# Substitutions in a minibinder against adenosylcobinamide kinase

The target was adenosylcobinamide kinase from Eubacteriales.

Target sequence: MILIIGGAYQGKMAFAEQLLEEQKKNGKAGSIFPQFHMWVKAHMEADANDKISEHVNSNEKNDKLEKELREKLVQEPDTIIVCNELGCGVVPMDAFDRAWRERTGRLTCALAAQAEAVYRVTCGIGTRIK

Starting binder sequence: SAAILDEDVSGMNVEELAALFRRLVRYARRRLPGDEDVREIVSLFAFGRKSPKGSGEATERSLRAIVRLFQNYLRSQ

The two are predicted to dock like this:
């Protein structure tokens, strides 16, 4: 899989679409996983609302999310994952937003470790960093 | 109306979630025209509707989480 990171409004999706077209020309069945940071946020919010899981520690909830992500990537190994960089800027005052920033960063580091390529997009220009 | 922001989604299936999502999008486009987070959430929901055969429960769970994210976002605006 390929990971694409960068700030908001930097052209990450346009760059991902260019990569997807190139993969298709090379006979790969690629897809784009957009807004990975928002997918993480949605699952973190769902977990916070689950009162039954108050007795389940946060490591068990984290393992479930990572397991679902791994299973999805096994089924679609040519996925292009697009994620906003959350760790560059002012530290959020809200505790949930700090946890979201940290969780997304840990997950993107794990993704980058297994990715065949990592790109950072700035001003519409993709730079390969892995 | 704003009542859709508080609608309970815990028992909804994929079709009910998609119907509510379309109502949320109409509401959001009127109130927050051109909003980036709305655009991102719409893109993510479209992705979440894609599912391999045999993963219907995981798809429903993911879509429900995305609808709740959207409701929470719109309430905060």
């Amino acid at each position: 899989m390929i990971l694409i990171i960068g700030g908001a409004y930097q052209g990450k999706m346009a760059f991902a679409e260019q990569l997807l077209e190139e993969q298709k020309k090379n006979g790969k069945a690629g897809s784009i996983f957009p807004q990975f940071h928002m997918w993480v946020k949605a699952h973190m919010e769902a977990d916070a609302n689950d009162k039954i899981s108050e007795h389940v520690n946060s490591n068990e909830k984290n393992d479930k999310l990572e397991k679902e992500l791994r299973e999805k990537l096994v089924q679609e190994p040519d996925t292009i994952i697009v994620c906003n960089e959350l760790g560059c800027g002012v530290v959020p005052m809200d505790a949930f937003d700090r946890a979201w920033r940290e969780r997304t960063g840990r997950l993107t580091c794990a993704l980058a470790a297994q990715a065949e390529a990592v790109y950072r997009v700035t001003c519409g220009i993709g730079t390969r960093i892995k | 109306s704003a009542a859709i922001l508080d609608e309970d989604v815990s028992g909804m299936n994929v079709e009910e979630l998609a119907a509510l999502f379309r109502r949320l999008v109409r509401y959001a486009r009127r109130r927050l025209p051109g909003d980036e987070d709305v655009r991102e959430i719409v893109s993510l929901f479209a992705f979440g509707r894609k599912s391999p055969k045999g993963s219907g429960e995981a798809t429903e769970r993911s879509l429900r989480a995305i609808v709740r994210l959207f409701q929470n976002y719109l309430r905060s605006q």

All structures and outcomes below were computed rather than measured, so the effects are plausible but untested predictions.

Round 1. Changing binder arginine 61 to methionine had a negative predicted effect. Arg61, on helix 4, had formed a salt bridge with target Glu68, despite lying near the like-charged target Lys64. Neutral methionine only grazed Lys64. Losing the charge pair probably outweighed any relief from repulsion, even though binder Ser62 gained a hydrogen bond to Glu68. The starting sequence remained the working design.

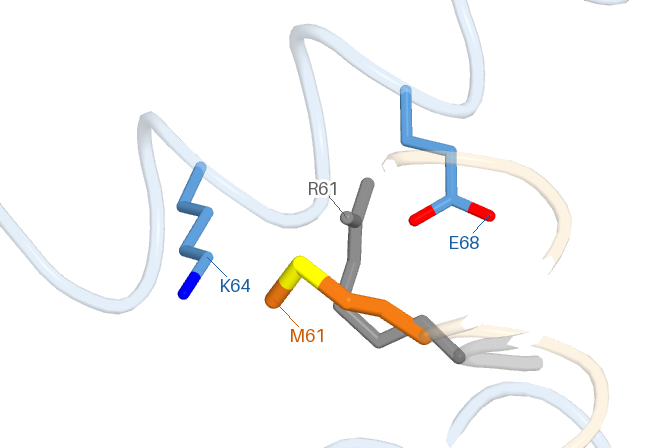
Arginine 61 to methionine near target Lys64 and Glu68, with the old side chain in gray, the new one in orange and target residues in blue. The close-ups each come from a single predicted structure, whose polar contacts are dashed; the text follows the consensus of the predictions, so the two can differ.

Round 2. Binder arginine 61 to tryptophan was also negative in the prediction and was dropped. The indole ring rested against target His43 and Ala46, and binder Ser62 again hydrogen-bonded to target Glu68. This new packing apparently could not replace the salt bridge.

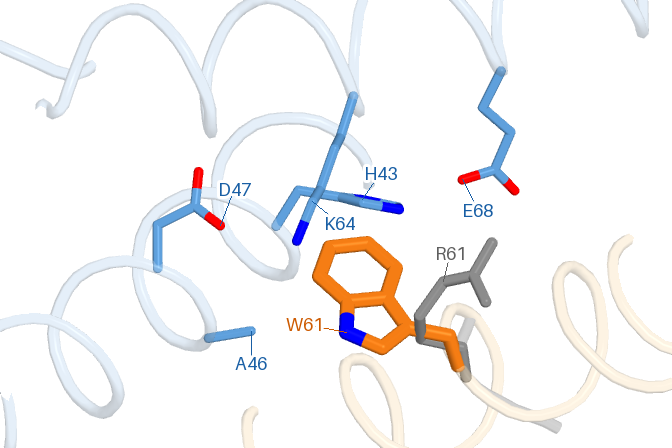
Arginine 61 to tryptophan, with target His43, Ala46, Lys64 and Glu68.

Round 3. Binder phenylalanine 47 to tryptophan, together with alanine 65 to tryptophan, had a strongly negative predicted effect. Phe47, on helix 3, had lain against target Ile32, Phe33 and Pro34, while Ala65, on helix 4, had met target Ala42. The variant could not be placed reliably on the target and was discarded. Crowding was a plausible cause, but either enlarged side chain could have been responsible.

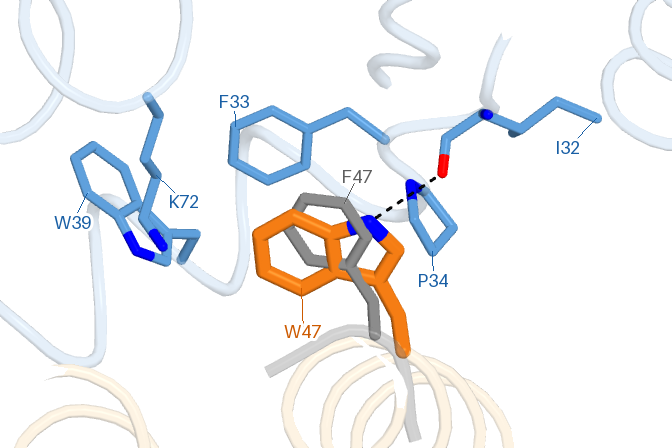
Phenylalanine 47 to tryptophan, with target Ile32, Phe33, Pro34, Trp39 and Lys72.

Round 4. For binder asparagine 72 to threonine, the predicted effect was negative, and asparagine was retained. Its amide, on helix 4, had hydrogen-bonded to target Glu45, whereas the shorter threonine made only marginal contact, suggesting that reach mattered. Elsewhere, binder Phe47 gained contact with target Lys72, and binder Ile41 lost contact with target Met38.

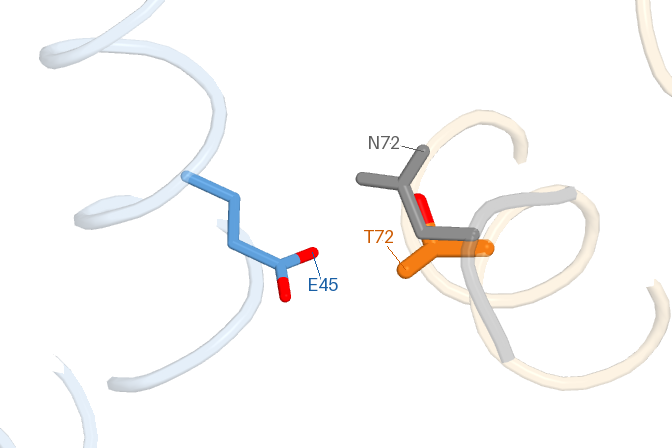
Asparagine 72 to threonine beside target Glu45.

Round 5. Substituting binder phenylalanine 47 to tyrosine gave a positive predicted effect. The ring kept its packing on target Ile32, Phe33 and Pro34, added target Lys72, and hydrogen-bonded to target Glu76. The hydroxyl seemed to suit the polar edge of this hydrophobic patch. Binder Arg61 also moved clear of target Lys64, while binder Leu69 lost contact with target Met38. This variant became the working design.

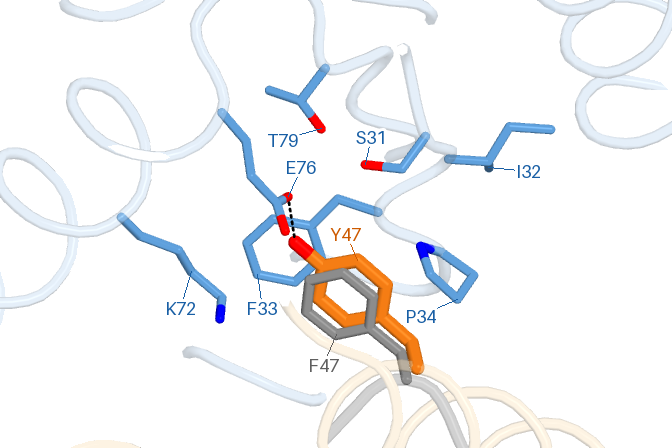
Phenylalanine 47 to tyrosine, with target Ile32, Phe33, Pro34, Lys72 and Glu76.

Round 6. Binder asparagine 72 to tryptophan produced a large negative predicted effect and was rejected. Where asparagine had hydrogen-bonded to target Glu45, the bulky ring left the model with no dependable binding arrangement. Taken with the threonine result, this suggested that the site needed a modest polar group of the right length.

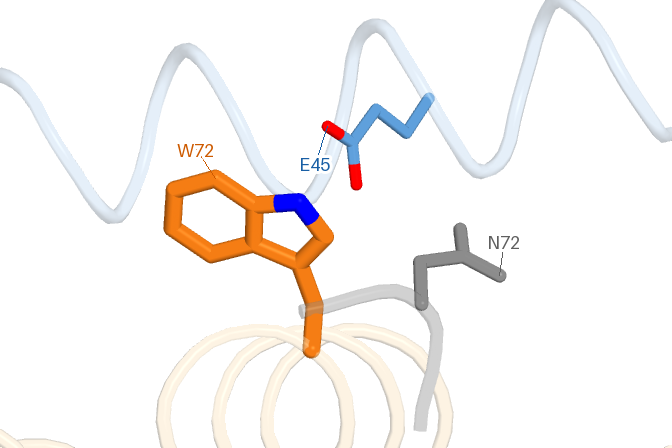
Asparagine 72 to tryptophan beside target Glu45.

Round 7. The predicted effect of binder aspartate 35 to asparagine, combined with glycine 48 to valine, was positive, and both entered the working design. Loop position 35 had no persistent target contact before or after. Val48, on helix 3, brushed target Trp39, where glycine had offered no side chain. Binder Ser62 gained a hydrogen bond to target His43 and binder Leu69 regained target Met38, while binder Glu40 lost its hydrogen bond to target His37. The benefit may have come from a small shift in fit and could not be assigned to either substitution.

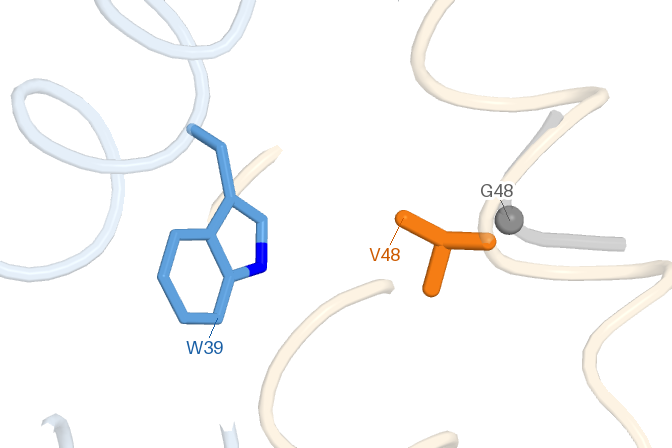
Glycine 48 to valine near target Trp39.

Round 8. Binder serine 51 to phenylalanine and proline 52 to alanine were jointly negative in predicted effect, so neither was kept. In the loop between helices 3 and 4, Ser51 had hydrogen-bonded to target Lys72 and Pro52 had rested on target Glu76. Phe51 took over the Glu76 contact but could not supply the hydrogen bond, and Ala52 had no lasting contact. Removing proline may also have loosened the loop.

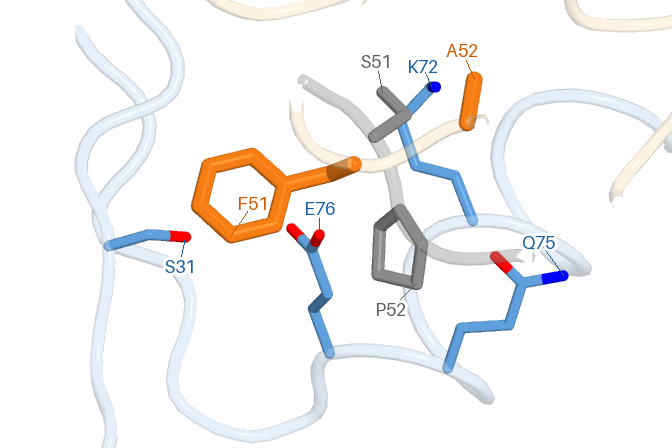
Serine 51 to phenylalanine and proline 52 to alanine, with target Lys72, Gln75 and Glu76.

Round 9. With binder alanine 65 to asparagine, the predicted effect was negative, and alanine stayed. Asparagine kept the contact with target Ala42 and extended to target Ala46, while binder Leu44 gained packing on target Phe33. The added contacts did not explain the decline, although an amide set against methyl groups may have given up water without finding a hydrogen-bond partner.

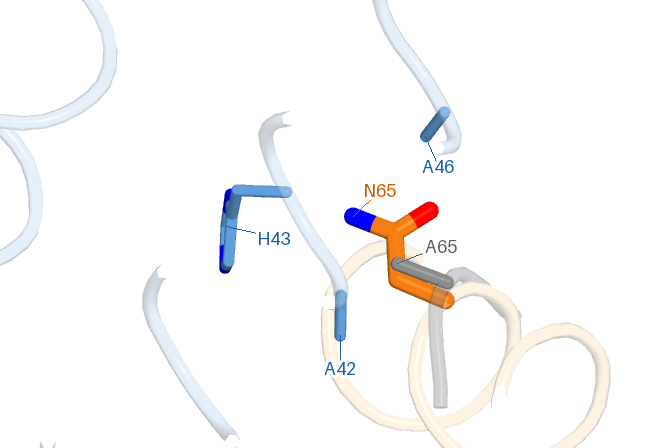
Alanine 65 to asparagine, with target Ala42, His43 and Ala46.

Round 10. Binder glutamate 40 to aspartate, paired with arginine 49 to phenylalanine, had a positive predicted effect. Both lay on helix 3. The shorter Asp40 packed on target Gln35 as glutamate had, and neither residue at position 49 engaged the target steadily. Binder Leu69 lost its contact with target Met38. The contacts offered no explanation for the improvement, and both substitutions were carried into the working design.

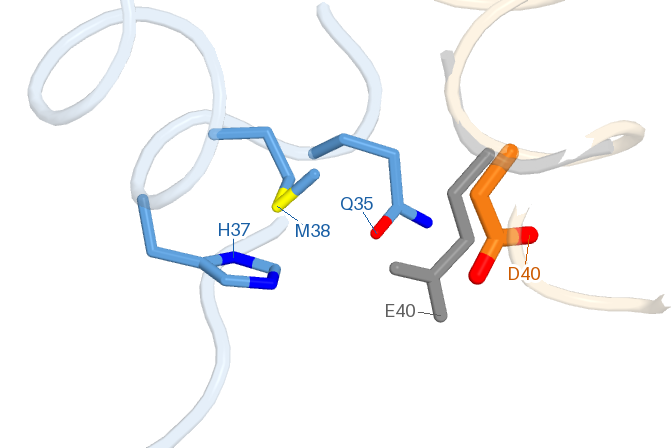
Glutamate 40 to aspartate, with target Gln35, His37 and Met38.

Round 11. Reverting binder tyrosine 47 to phenylalanine while changing isoleucine 66 to threonine was strongly negative in the prediction, and neither was adopted. Phe47 still covered target Ile32, Phe33 and Pro34 but lost target Lys72. Position 66, on helix 4, only skimmed target Ala42 in either form. Binder Ser62 lost a hydrogen bond to target Trp39, while binder Pro52 and Leu69 picked up target Gln75 and Met38, respectively. The result agreed with the earlier preference for tyrosine, though polar Thr66 might also have weakened the binder's own packing.

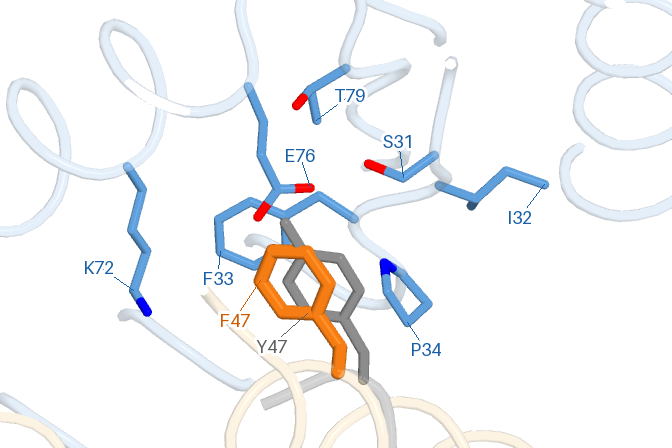
Tyrosine 47 to phenylalanine, with target Ile32, Phe33, Pro34, Lys72 and Glu76.

Round 12. Binder arginine 22 to glutamate had an essentially neutral predicted effect. This helix 2 position made no sustained target contact with either side chain, which probably explained why reversing its charge mattered so little. The working design kept arginine.

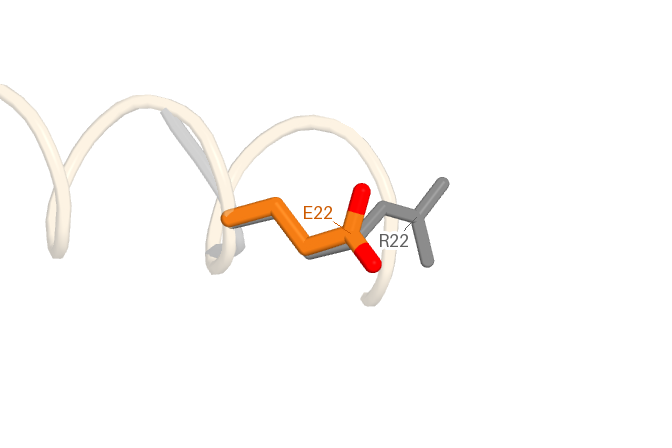
Arginine 22 to glutamate, with no target residue near enough to be drawn.

Round 13. Binder serine 62 to aspartate with leucine 69 to glutamine, both on helix 4, had a large negative predicted effect and went no further. Ser62 had hydrogen-bonded to target Trp39 and His43; aspartate lost these bonds and placed a negative charge near target Glu68. Leu69 had packed on target Lys41 and Ala42. Gln69 instead lay against target Ala42 and Glu45, hydrogen-bonding to Glu45 and the target Met38 backbone, while binder Asn72 lost its own bond to Glu45. Binder Ile41 also left Met38. New contacts elsewhere, including a hydrogen bond from binder Asp37 to target Tyr9, did not compensate. Charge repulsion and lost hydrophobic packing could each have contributed.

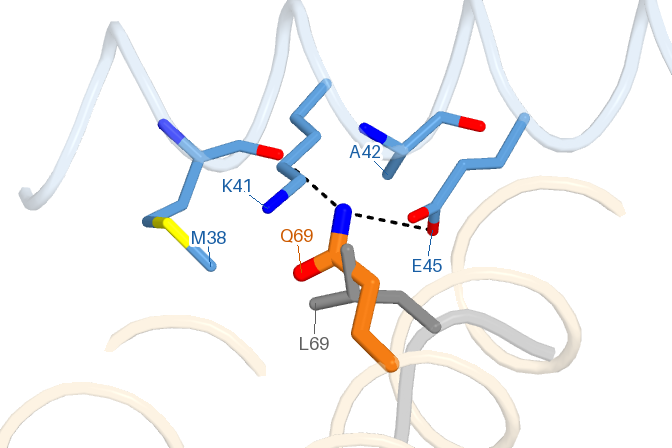
Leucine 69 to glutamine, with target Met38, Lys41, Ala42 and Glu45.

Round 14. The predicted effect of binder tyrosine 47 to glutamine plus arginine 61 to aspartate was strongly negative, and the pair was set aside. The binder's position on the target became uncertain. Glutamine removed the ring that had covered target Ile32, Phe33, Pro34 and Lys72, and aspartate put an acid where arginine had paired with target Glu68. Either change could plausibly have disrupted the interface.

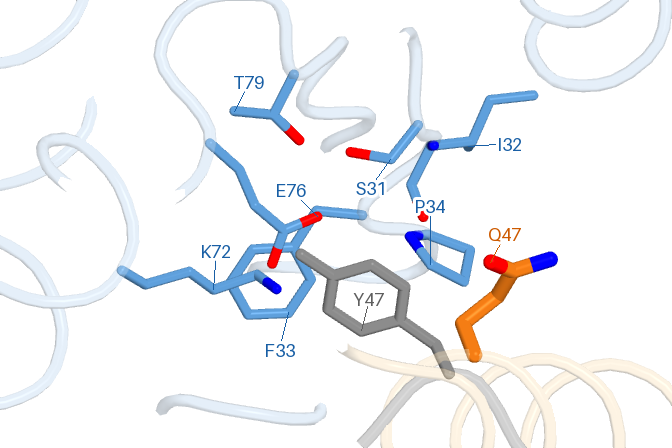
Tyrosine 47 to glutamine, with target Ile32, Phe33, Pro34 and Lys72.

Round 15. Changing binder leucine 44 to lysine and alanine 65 to tyrosine gave a sharply negative predicted effect, leaving the working design unchanged. No credible complex emerged. Leu44, on helix 3, had nestled against target Phe33, Met38 and Trp39, a hydrophobic setting likely to disfavor a charge. Tyr65 may have been too large for the space opposite target Ala42. Their separate effects were unresolved.

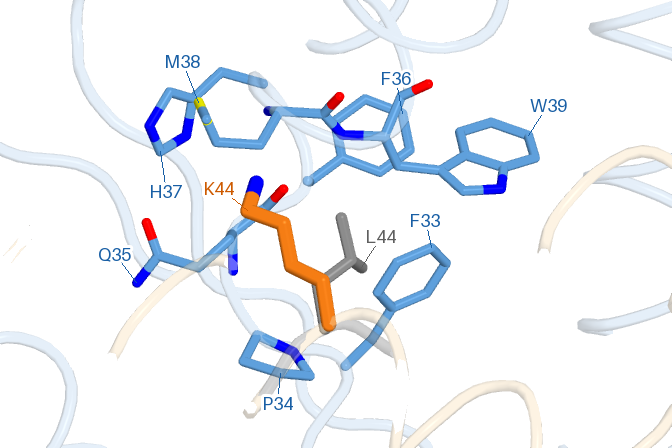
Leucine 44 to lysine, overlaid on the working design's pose, with target Phe33, Met38 and Trp39.

Round 16. Binder lysine 53 to arginine together with arginine 61 to phenylalanine was negative in predicted effect and was not retained. Loop residue Lys53 had leaned on target Gln75, a contact that arginine did not maintain. Phe61 packed on target His43 in place of the salt bridge to target Glu68, and binder Ser62 lost its hydrogen bond to target Trp39. This matched the earlier losses at position 61, although Arg53 may have shared responsibility.

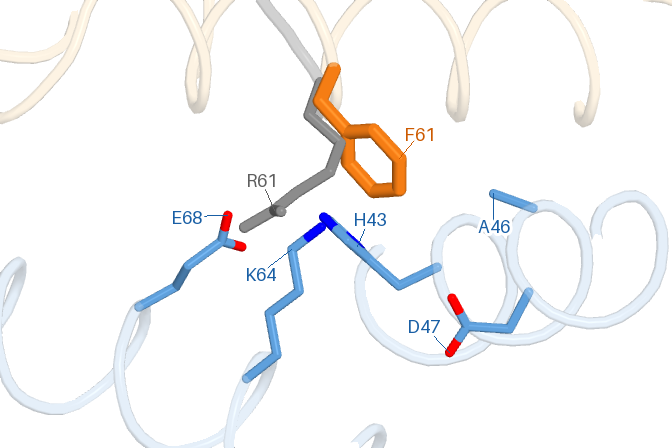
Arginine 61 to phenylalanine, with target His43, Ala46, Lys64 and Glu68.

The best design overall was the one reached in round 10, carrying binder Asn35, Asp40, Tyr47, Val48 and Phe49. It was predicted to be far better than the start, and its interface was modelled with confidence.

Final binder sequence: SAAILDEDVSGMNVEELAALFRRLVRYARRRLPGNEDVRDIVSLFAYVFKSPKGSGEATERSLRAIVRLFQNYLRSQ

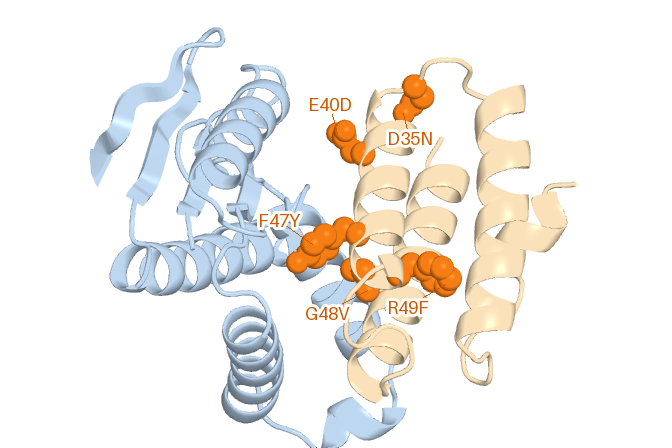
The whole final complex, with the target in pale blue, the binder in pale orange and side chains that differ from the start as orange spheres.

The predictions favored a hydrophobic center presented by binder helices 3 and 4. Binder Ile41 met target Met38, binder Leu44 met target Phe33, Met38 and Trp39, and binder Leu69 met target Lys41 and Ala42. Tyrosine was preferred at binder position 47, covering target Ile32 to Pro34 and reaching target Lys72, although its hydrogen bond to target Glu76 did not persist in the final model. Binder position 65, facing target Ala42, did best as a small, nonpolar alanine.

Around this center, the predictions favored matched polar partners: binder Arg61 for target Glu68, binder Asn72 for target Glu45, binder Ser62 for target Trp39 and His43, and binder Ser51 for target Lys72. They disfavored replacing Arg61 with a hydrophobic residue, putting threonine or tryptophan at binder position 72, or putting asparagine at 65. On evidence from paired substitutions only, they also argued against large rings at binder position 65, charged or polar residues at 44 and 69, acids near target Glu68, and altering the binder loop from Ser51 to Lys53.